# Designing a minibinder against a Metallosphaera DUF2249 protein

The site on this DUF2249 domain-containing protein from Metallosphaera mixes aromatic and aliphatic side chains with acidic residues and exposed backbone. A binder has to cover the nonpolar surface while leaving each nearby polar group with either a partner or access to water.

Target sequence: MDFTIDLDDFTCSGNPLEALEYLLGREVVFSISRDSPFLPIIRSKYKIKEISREGDIIYFMISSDGSGSMTG

Starting minibinder, 87 residues: SLREYREVIRDMKKFLKKASGGEYKSVQEIFEAINNIMFKVGKFYSQGLLSERDFRRLMNALQRLVKLYKKGKSEEAIKYLKDFLAQ

This is the structural model for those sequences.
């Protein structure tokens, strides 16, 4: 059951953050290259849970408690 | 719903026709076309308009296309898409 959304597939012509926005609150496993310039942005914007690594690829989920948009 | 699934299938068929006919002027145009379909699939799913099964099936196929084109395997990508749509 290893369906993943590879965020590197979106960086060629799209914004992988937009793909994340559509899938927030779903039980989706994402993958991204360790060297991706979007990884620091994703870490700063969302609570992520790293599941595993395979070489340069990090597999993670976004916490179901949301994007952290709550201020309080 | 079945309507949104059929729309995505139609978009994929249009992509196949253009790609098979050599109508894309660069690999960048190909990536843009595929990514546009992927964003539509994601949007429909976020709106509850696609089942989880259909979302995974469509997104898995589209991601495989991107990976094949990234490896320069355009003929394999076209064959894969033909086989996918024939099912």
């Amino acid at each position: 059951m290893d369906f993943t959304i590879d965020l590197d597939d979106f960086t060629c012509s799209g914004n992988p953050l937009e793909a994340l926005e559509y899938l927030l609150g779903r039980e989706v496993v994402f993958s991204i290259s360790r060297d991706s310039p979007f990884l620091p942005i994703i870490r700063s914007k969302y609570k992520i849970k790293e599941i595993s690594r395979e070489g340069d690829i990090i597999y993670f989920m976004i916490s179901s408690d949301g994007s952290g948009s709550m201020t309080g | 719903s079945l309507r949104e699934y059929r729309e995505v299938i139609r978009d994929m068929k249009k992509f196949l026709k253009k790609a098979s006919g050599g109508e894309y002027k660069s690999v960048q145009e190909i990536f843009e076309a595929i990514n546009n379909i992927m964003f539509k699939v994601g949007k429909f799913y976020s709106q509850g308009l696609l089942s989880e099964r259909d979302f995974r099936r469509l997104m898995n196929a589209l991601q495989r296309l991107v990976k094949l084109y990234k490896k320069g395997k355009s003929e394999e990508a076209i064959k894969y898409l033909k086989d996918f749509l024939a099912q």

All structures and binding outcomes here are computed predictions, with no measurements behind them.

The binder's helix 2 runs from target Cys12 and Ser13 toward Tyr22 and Arg26, while helix 3 faces the target's N-terminal stretch, Phe3 to Asp9. Mutations are always in the binder, and each design is made from and compared with the reference, meaning the best design so far.

## Contacts at target Ser13, Phe3 and Arg26

Due to N35V, the predicted interaction is undermined. Binder Asn35, on helix 2, hydrogen bonds to target Ser13 and the backbone of Asp9. Valine's side chain can make neither bond, which may be why the variant has no reliable binding pose.

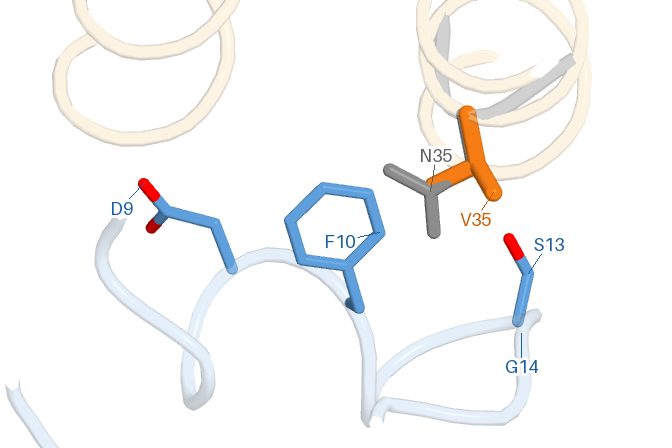
N35V laid onto the earlier design's pose, with the old side chain in gray, the new one in orange and target Asp9, Phe10, Ser13 and Gly14 in blue. Throughout, dashed lines are the polar contacts of just the one model drawn; the text follows the consensus of the predictions, so the two can differ.

The prediction for R56A is a probably worse binder. Binder Arg56, on helix 3, lies against target Phe3, and the alanine variant cannot be placed with confidence. The long arginine side chain presumably covers the ring in a way that a methyl group cannot.

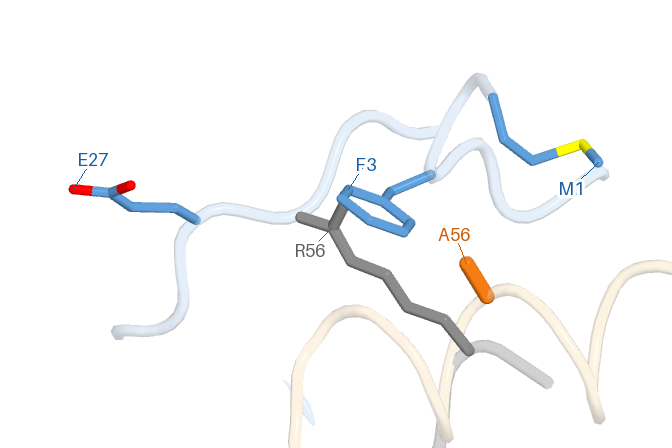
R56A with target Met1, Phe3 and Glu27.

The binder with Y45H is predicted to roughly match the reference. Binder Tyr45 rests on target Leu23 and Arg26 and bonds to Arg26 through its own backbone, whereas histidine only grazes target Tyr22. Target Ser13 meanwhile gains contacts with binder Asn35 and Phe39 and loses one with Glu32. The tyrosine seems dispensable, but the mutation is not adopted.

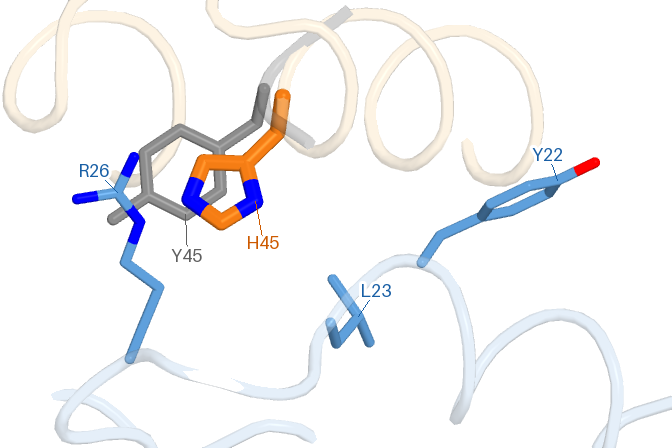
Y45H with target Tyr22, Leu23 and Arg26.

## The nonpolar surface around target Phe3 and Phe10

With M59E introduced, predicted affinity for the target falls. Binder Met59 sits against target Phe3 and Ile5, and the glutamate variant yields no dependable complex. The likely cost is stripping water from a carboxylate to place it against nonpolar side chains.

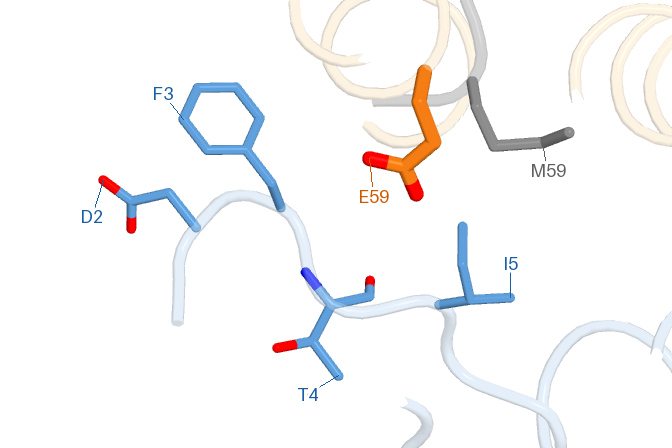
M59E with target Asp2, Phe3, Thr4 and Ile5.

F55I weakens the modelled interaction. Binder Phe55 spans target Phe3 and Leu23, and with isoleucine the binding arrangement becomes uncertain. Both residues are hydrophobic, so the reach or flat face of the ring probably matters.

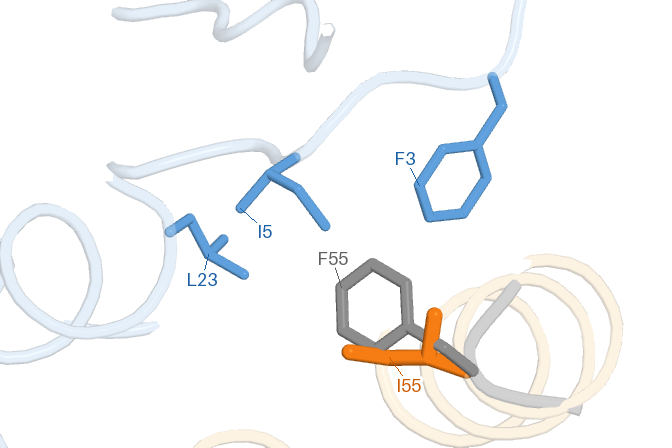
F55I laid onto the earlier design's pose, with target Phe3, Ile5 and Leu23.

F39K is computed to be a probably poorer binder. Binder Phe39 contacts target Phe10, Glu18, Ala19 and Tyr22. Lysine could in principle pair with that glutamate, but no trustworthy pose emerges to show it. It apparently gives up the ring's packing without an adequate replacement.

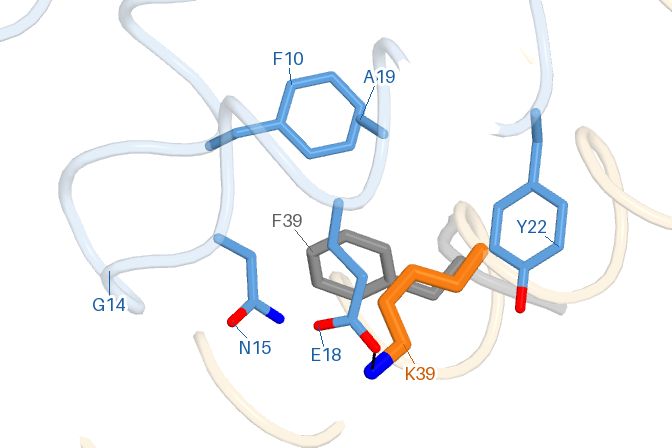
F39K with target Phe10, Glu18, Ala19 and Tyr22.

The binder with M38L underperforms the reference in the prediction. Binder Met38 presses on target Phe10, and the leucine variant finds no well-defined fit. The two side chains are similar in size, which suggests that this spot suits methionine's flexible, unbranched shape.

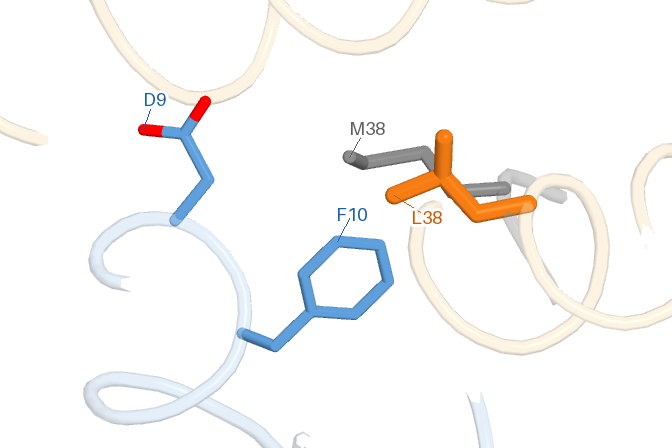
M38L with target Asp9 and Phe10.

## Helix 2 opposite target Tyr22

With S46F in place, expected affinity drops. Binder Ser46 lies against target Tyr22. A phenyl ring might stack on a tyrosine, but this variant has no credible docked structure, perhaps because the rigid ring finds too little room.

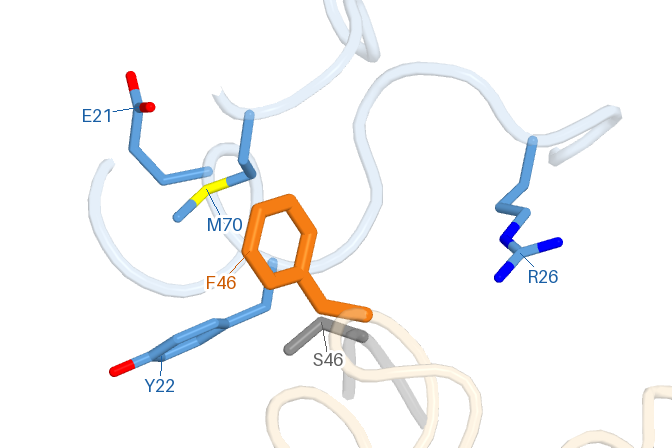
S46F with target Glu21, Tyr22 and Arg26.

Due to G42A, the predicted interaction is greatly reinforced. Binder Gly42 hardly reaches target Tyr22, while alanine packs against it, and binder Gln63 gains contact with target Asp9. The methyl group plausibly fills a small gap, and alanine's greater helix propensity may also steady helix 2. This design becomes the reference.

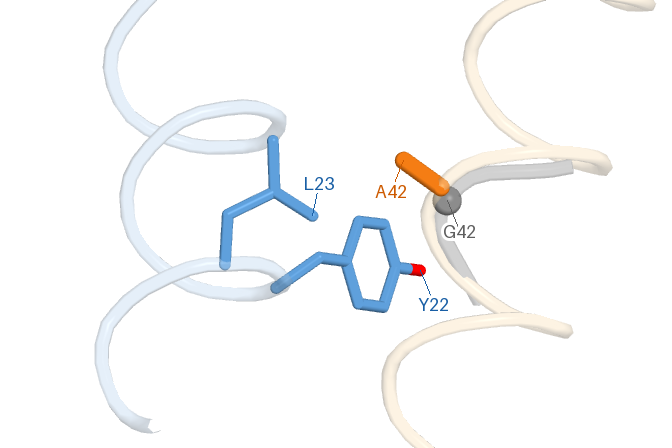
G42A with target Tyr22 and Leu23.

For F39W, the prediction points to a far worse binder. In the reference, binder Phe39 touches target Phe10, Gly14, Glu18 and Ala19. Tryptophan keeps these and adds target Asn15 and Tyr22, while binder Asn35 gains packing on target Ser13. The contacts do not explain the loss, though the larger ring may strain the fit.

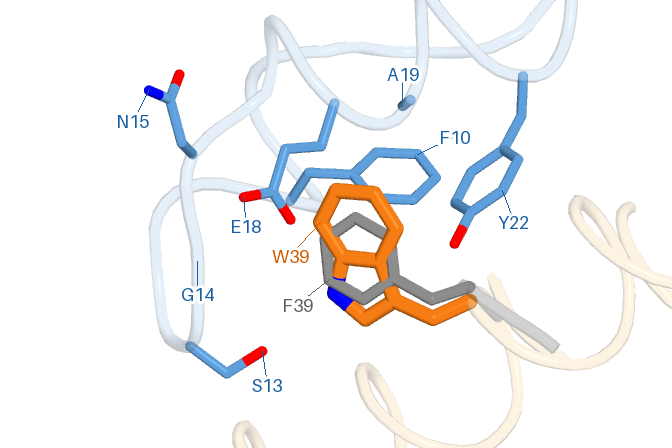
F39W with target Phe10, Gly14, Asn15, Glu18, Ala19 and Tyr22.

## The acidic patch around target Asp9

The binder with K67A is predicted to fall far short of the reference. Binder Lys67 forms salt bridges with target Asp6 and Asp9, whereas alanine makes no lasting contact. Binder Gln63 also loses its packing on target Asp9, and binder Lys70 its bond to the backbone of target Asp8. The positive charge appears to hold this end of helix 3 against the acidic patch.

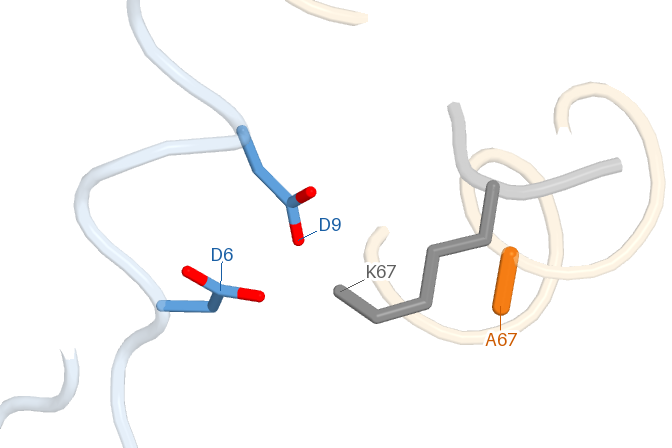
K67A with target Asp6 and Asp9.

With N35H introduced, computed affinity declines. Like binder Asn35, histidine bonds to target Ser13 and the Asp9 backbone, and it packs more widely, including on target Cys12. Binder Gln63 loses its contact with target Asp9, but the cause of the decline is unclear. Taken with N35V, the result suggests a need for a side chain that is both compact and polar.

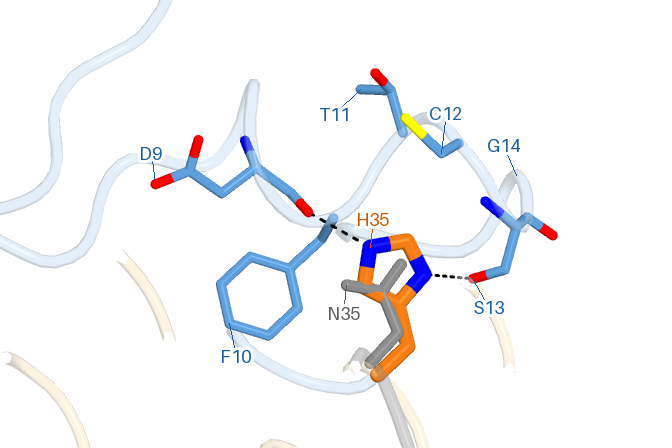
N35H with target Asp9, Phe10, Cys12 and Ser13.

Q63H leaves the strength of the modelled interaction about the same. Binder Gln63 bonds to the backbone of target Thr4 and Asp6. Histidine keeps the Asp6 bond, trades the Thr4 bond for one to target Asp9, and extends its packing to target Ile5, Asp6 and Phe10. The exchange seems to balance, and the reference keeps glutamine.

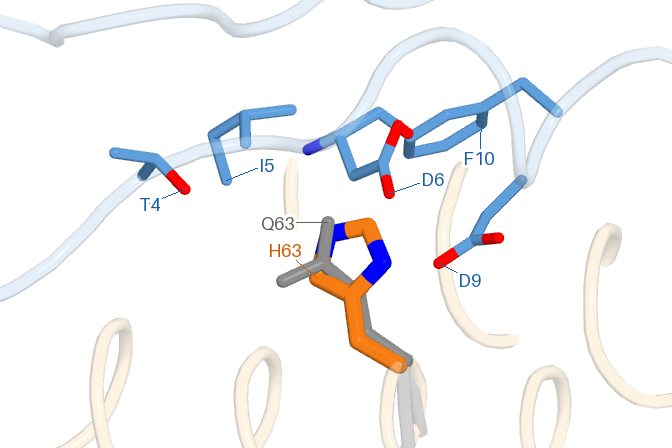
Q63H with target Thr4, Ile5, Asp6, Asp9 and Phe10.

## The target surface from Gly14 to Arg26

S46R is probably a neutral change for predicted binding. Arginine preserves the contact of binder Ser46 with target Tyr22, bonds to the backbone of target Leu24, and uses its own backbone to bond to target Arg26. Unlike phenylalanine, its flexible chain may bend clear of crowding. The added bonds bring no evident benefit, so serine stays.

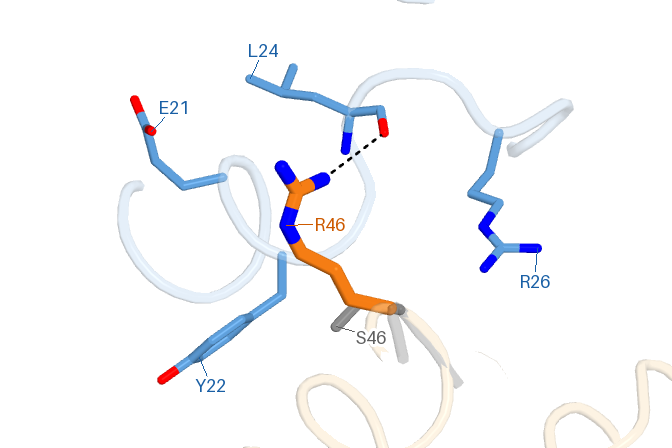
S46R with target Glu21, Tyr22, Leu24 and Arg26.

The binder with S46G is predicted to outbind the reference. Where serine packs against target Tyr22, glycine only brushes Tyr22 and Arg26. Binder Asn35 swaps a bond to target Ser13 for one to the Cys12 backbone, and binder Asn60 and Gln63 lose packing on target Phe3 and Asp9, respectively. These changes do not account for the gain, although removing the side chain may let helix 2 settle more comfortably. The reference is now G42A+S46G.

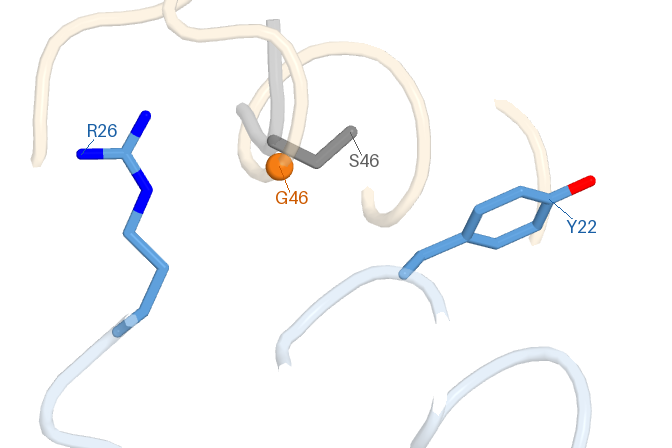
S46G with target Tyr22 and Arg26.

With F55G added, predicted affinity falls. Binder Phe55 covers target Phe3, Ile5 and Leu23 in this reference, and glycine retains only a faint contact with Phe3. Binder Tyr45 picks up target Phe3 and binder Phe39 picks up target Asn15, apparently without compensating. As with F55I, the missing ring is the likely cause.

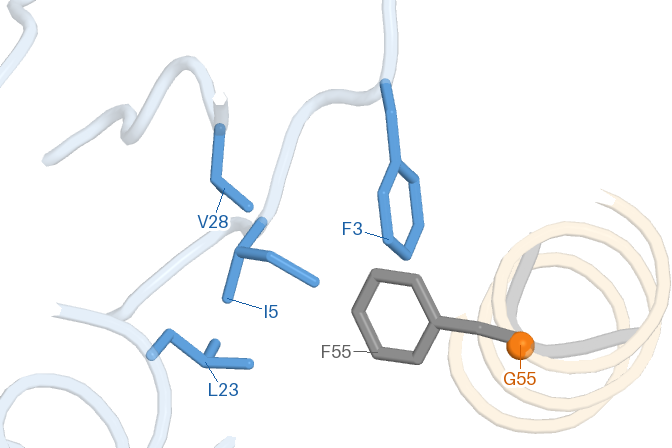
F55G with target Phe3, Ile5, Leu23 and Val28.

Due to F39R, the modelled interaction is strengthened. Binder Phe39 packs against target Phe10, Gly14, Glu18 and Ala19, whereas arginine lies along Glu18, forms a salt bridge with it and bonds to the Gly14 backbone. Binder Ala42, Asn60 and Gln63 gain packing on target Ala19, Phe3 and Asp9, respectively. Binder Asn35 loses its bonds to the backbone of target Cys12 and Ser13, and binder Met38 its contact with target Asp9.

A guanidinium group can engage a carboxylate and a backbone carbonyl together, which may explain why arginine fares better than lysine or tryptophan. Those were tried on earlier references, however, so the comparison is indirect. F39R is carried forward.

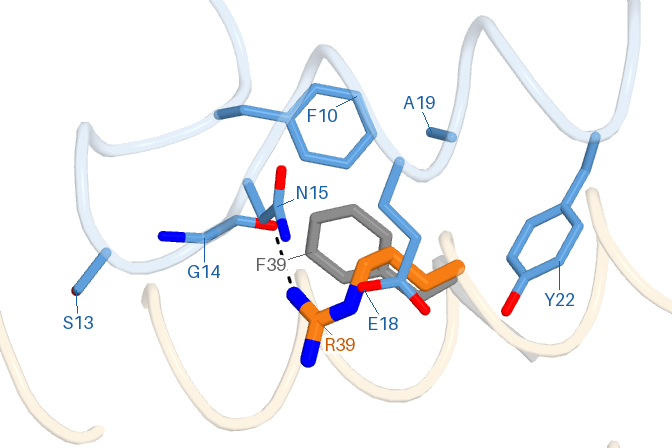
F39R with target Phe10, Gly14, Glu18 and Ala19.

## The whole interface

The best design overall is F39R+G42A+S46G. It is predicted to bind far better than the starting design, and its interface is modelled with confidence.

Final sequence: SLREYREVIRDMKKFLKKASGGEYKSVQEIFEAINNIMRKVAKFYGQGLLSERDFRRLMNALQRLVKLYKKGKSEEAIKYLKDFLAQ

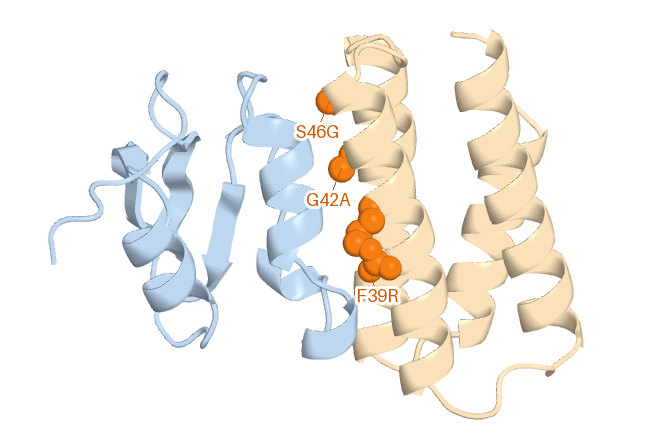
The final complex, with the target in pale blue, the binder in pale orange and the side chains that differ from the start as orange spheres.

On binder helix 2, the predictions favor a compact polar side chain at position 35, where asparagine ends up bonding to the backbone of target Asp9 and Thr11, and a flexible Met38 against target Phe10. They favor small residues opposite target Tyr22, with alanine at position 42 giving the largest gain and glycine preferred at 46. With those in place, position 39 does best as an arginine that reaches target Gly14 and Glu18.

On binder helix 3, they favor aromatic Phe55, nonpolar Met59 and the long Arg56 around target Phe3, along with a positive Lys67 against target Asp6 and Asp9. Binder positions 45 and 63 each tolerate histidine without a predicted gain.

The predictions argue against trimming the side chains that cover target Phe3, putting an acid at binder position 59 or removing the lysine at 67. They also disfavor valine or histidine at 35, leucine at 38, lysine or tryptophan at 39 and phenylalanine at 46. On this surface they reward matching size and chemistry more consistently than they reward added contacts.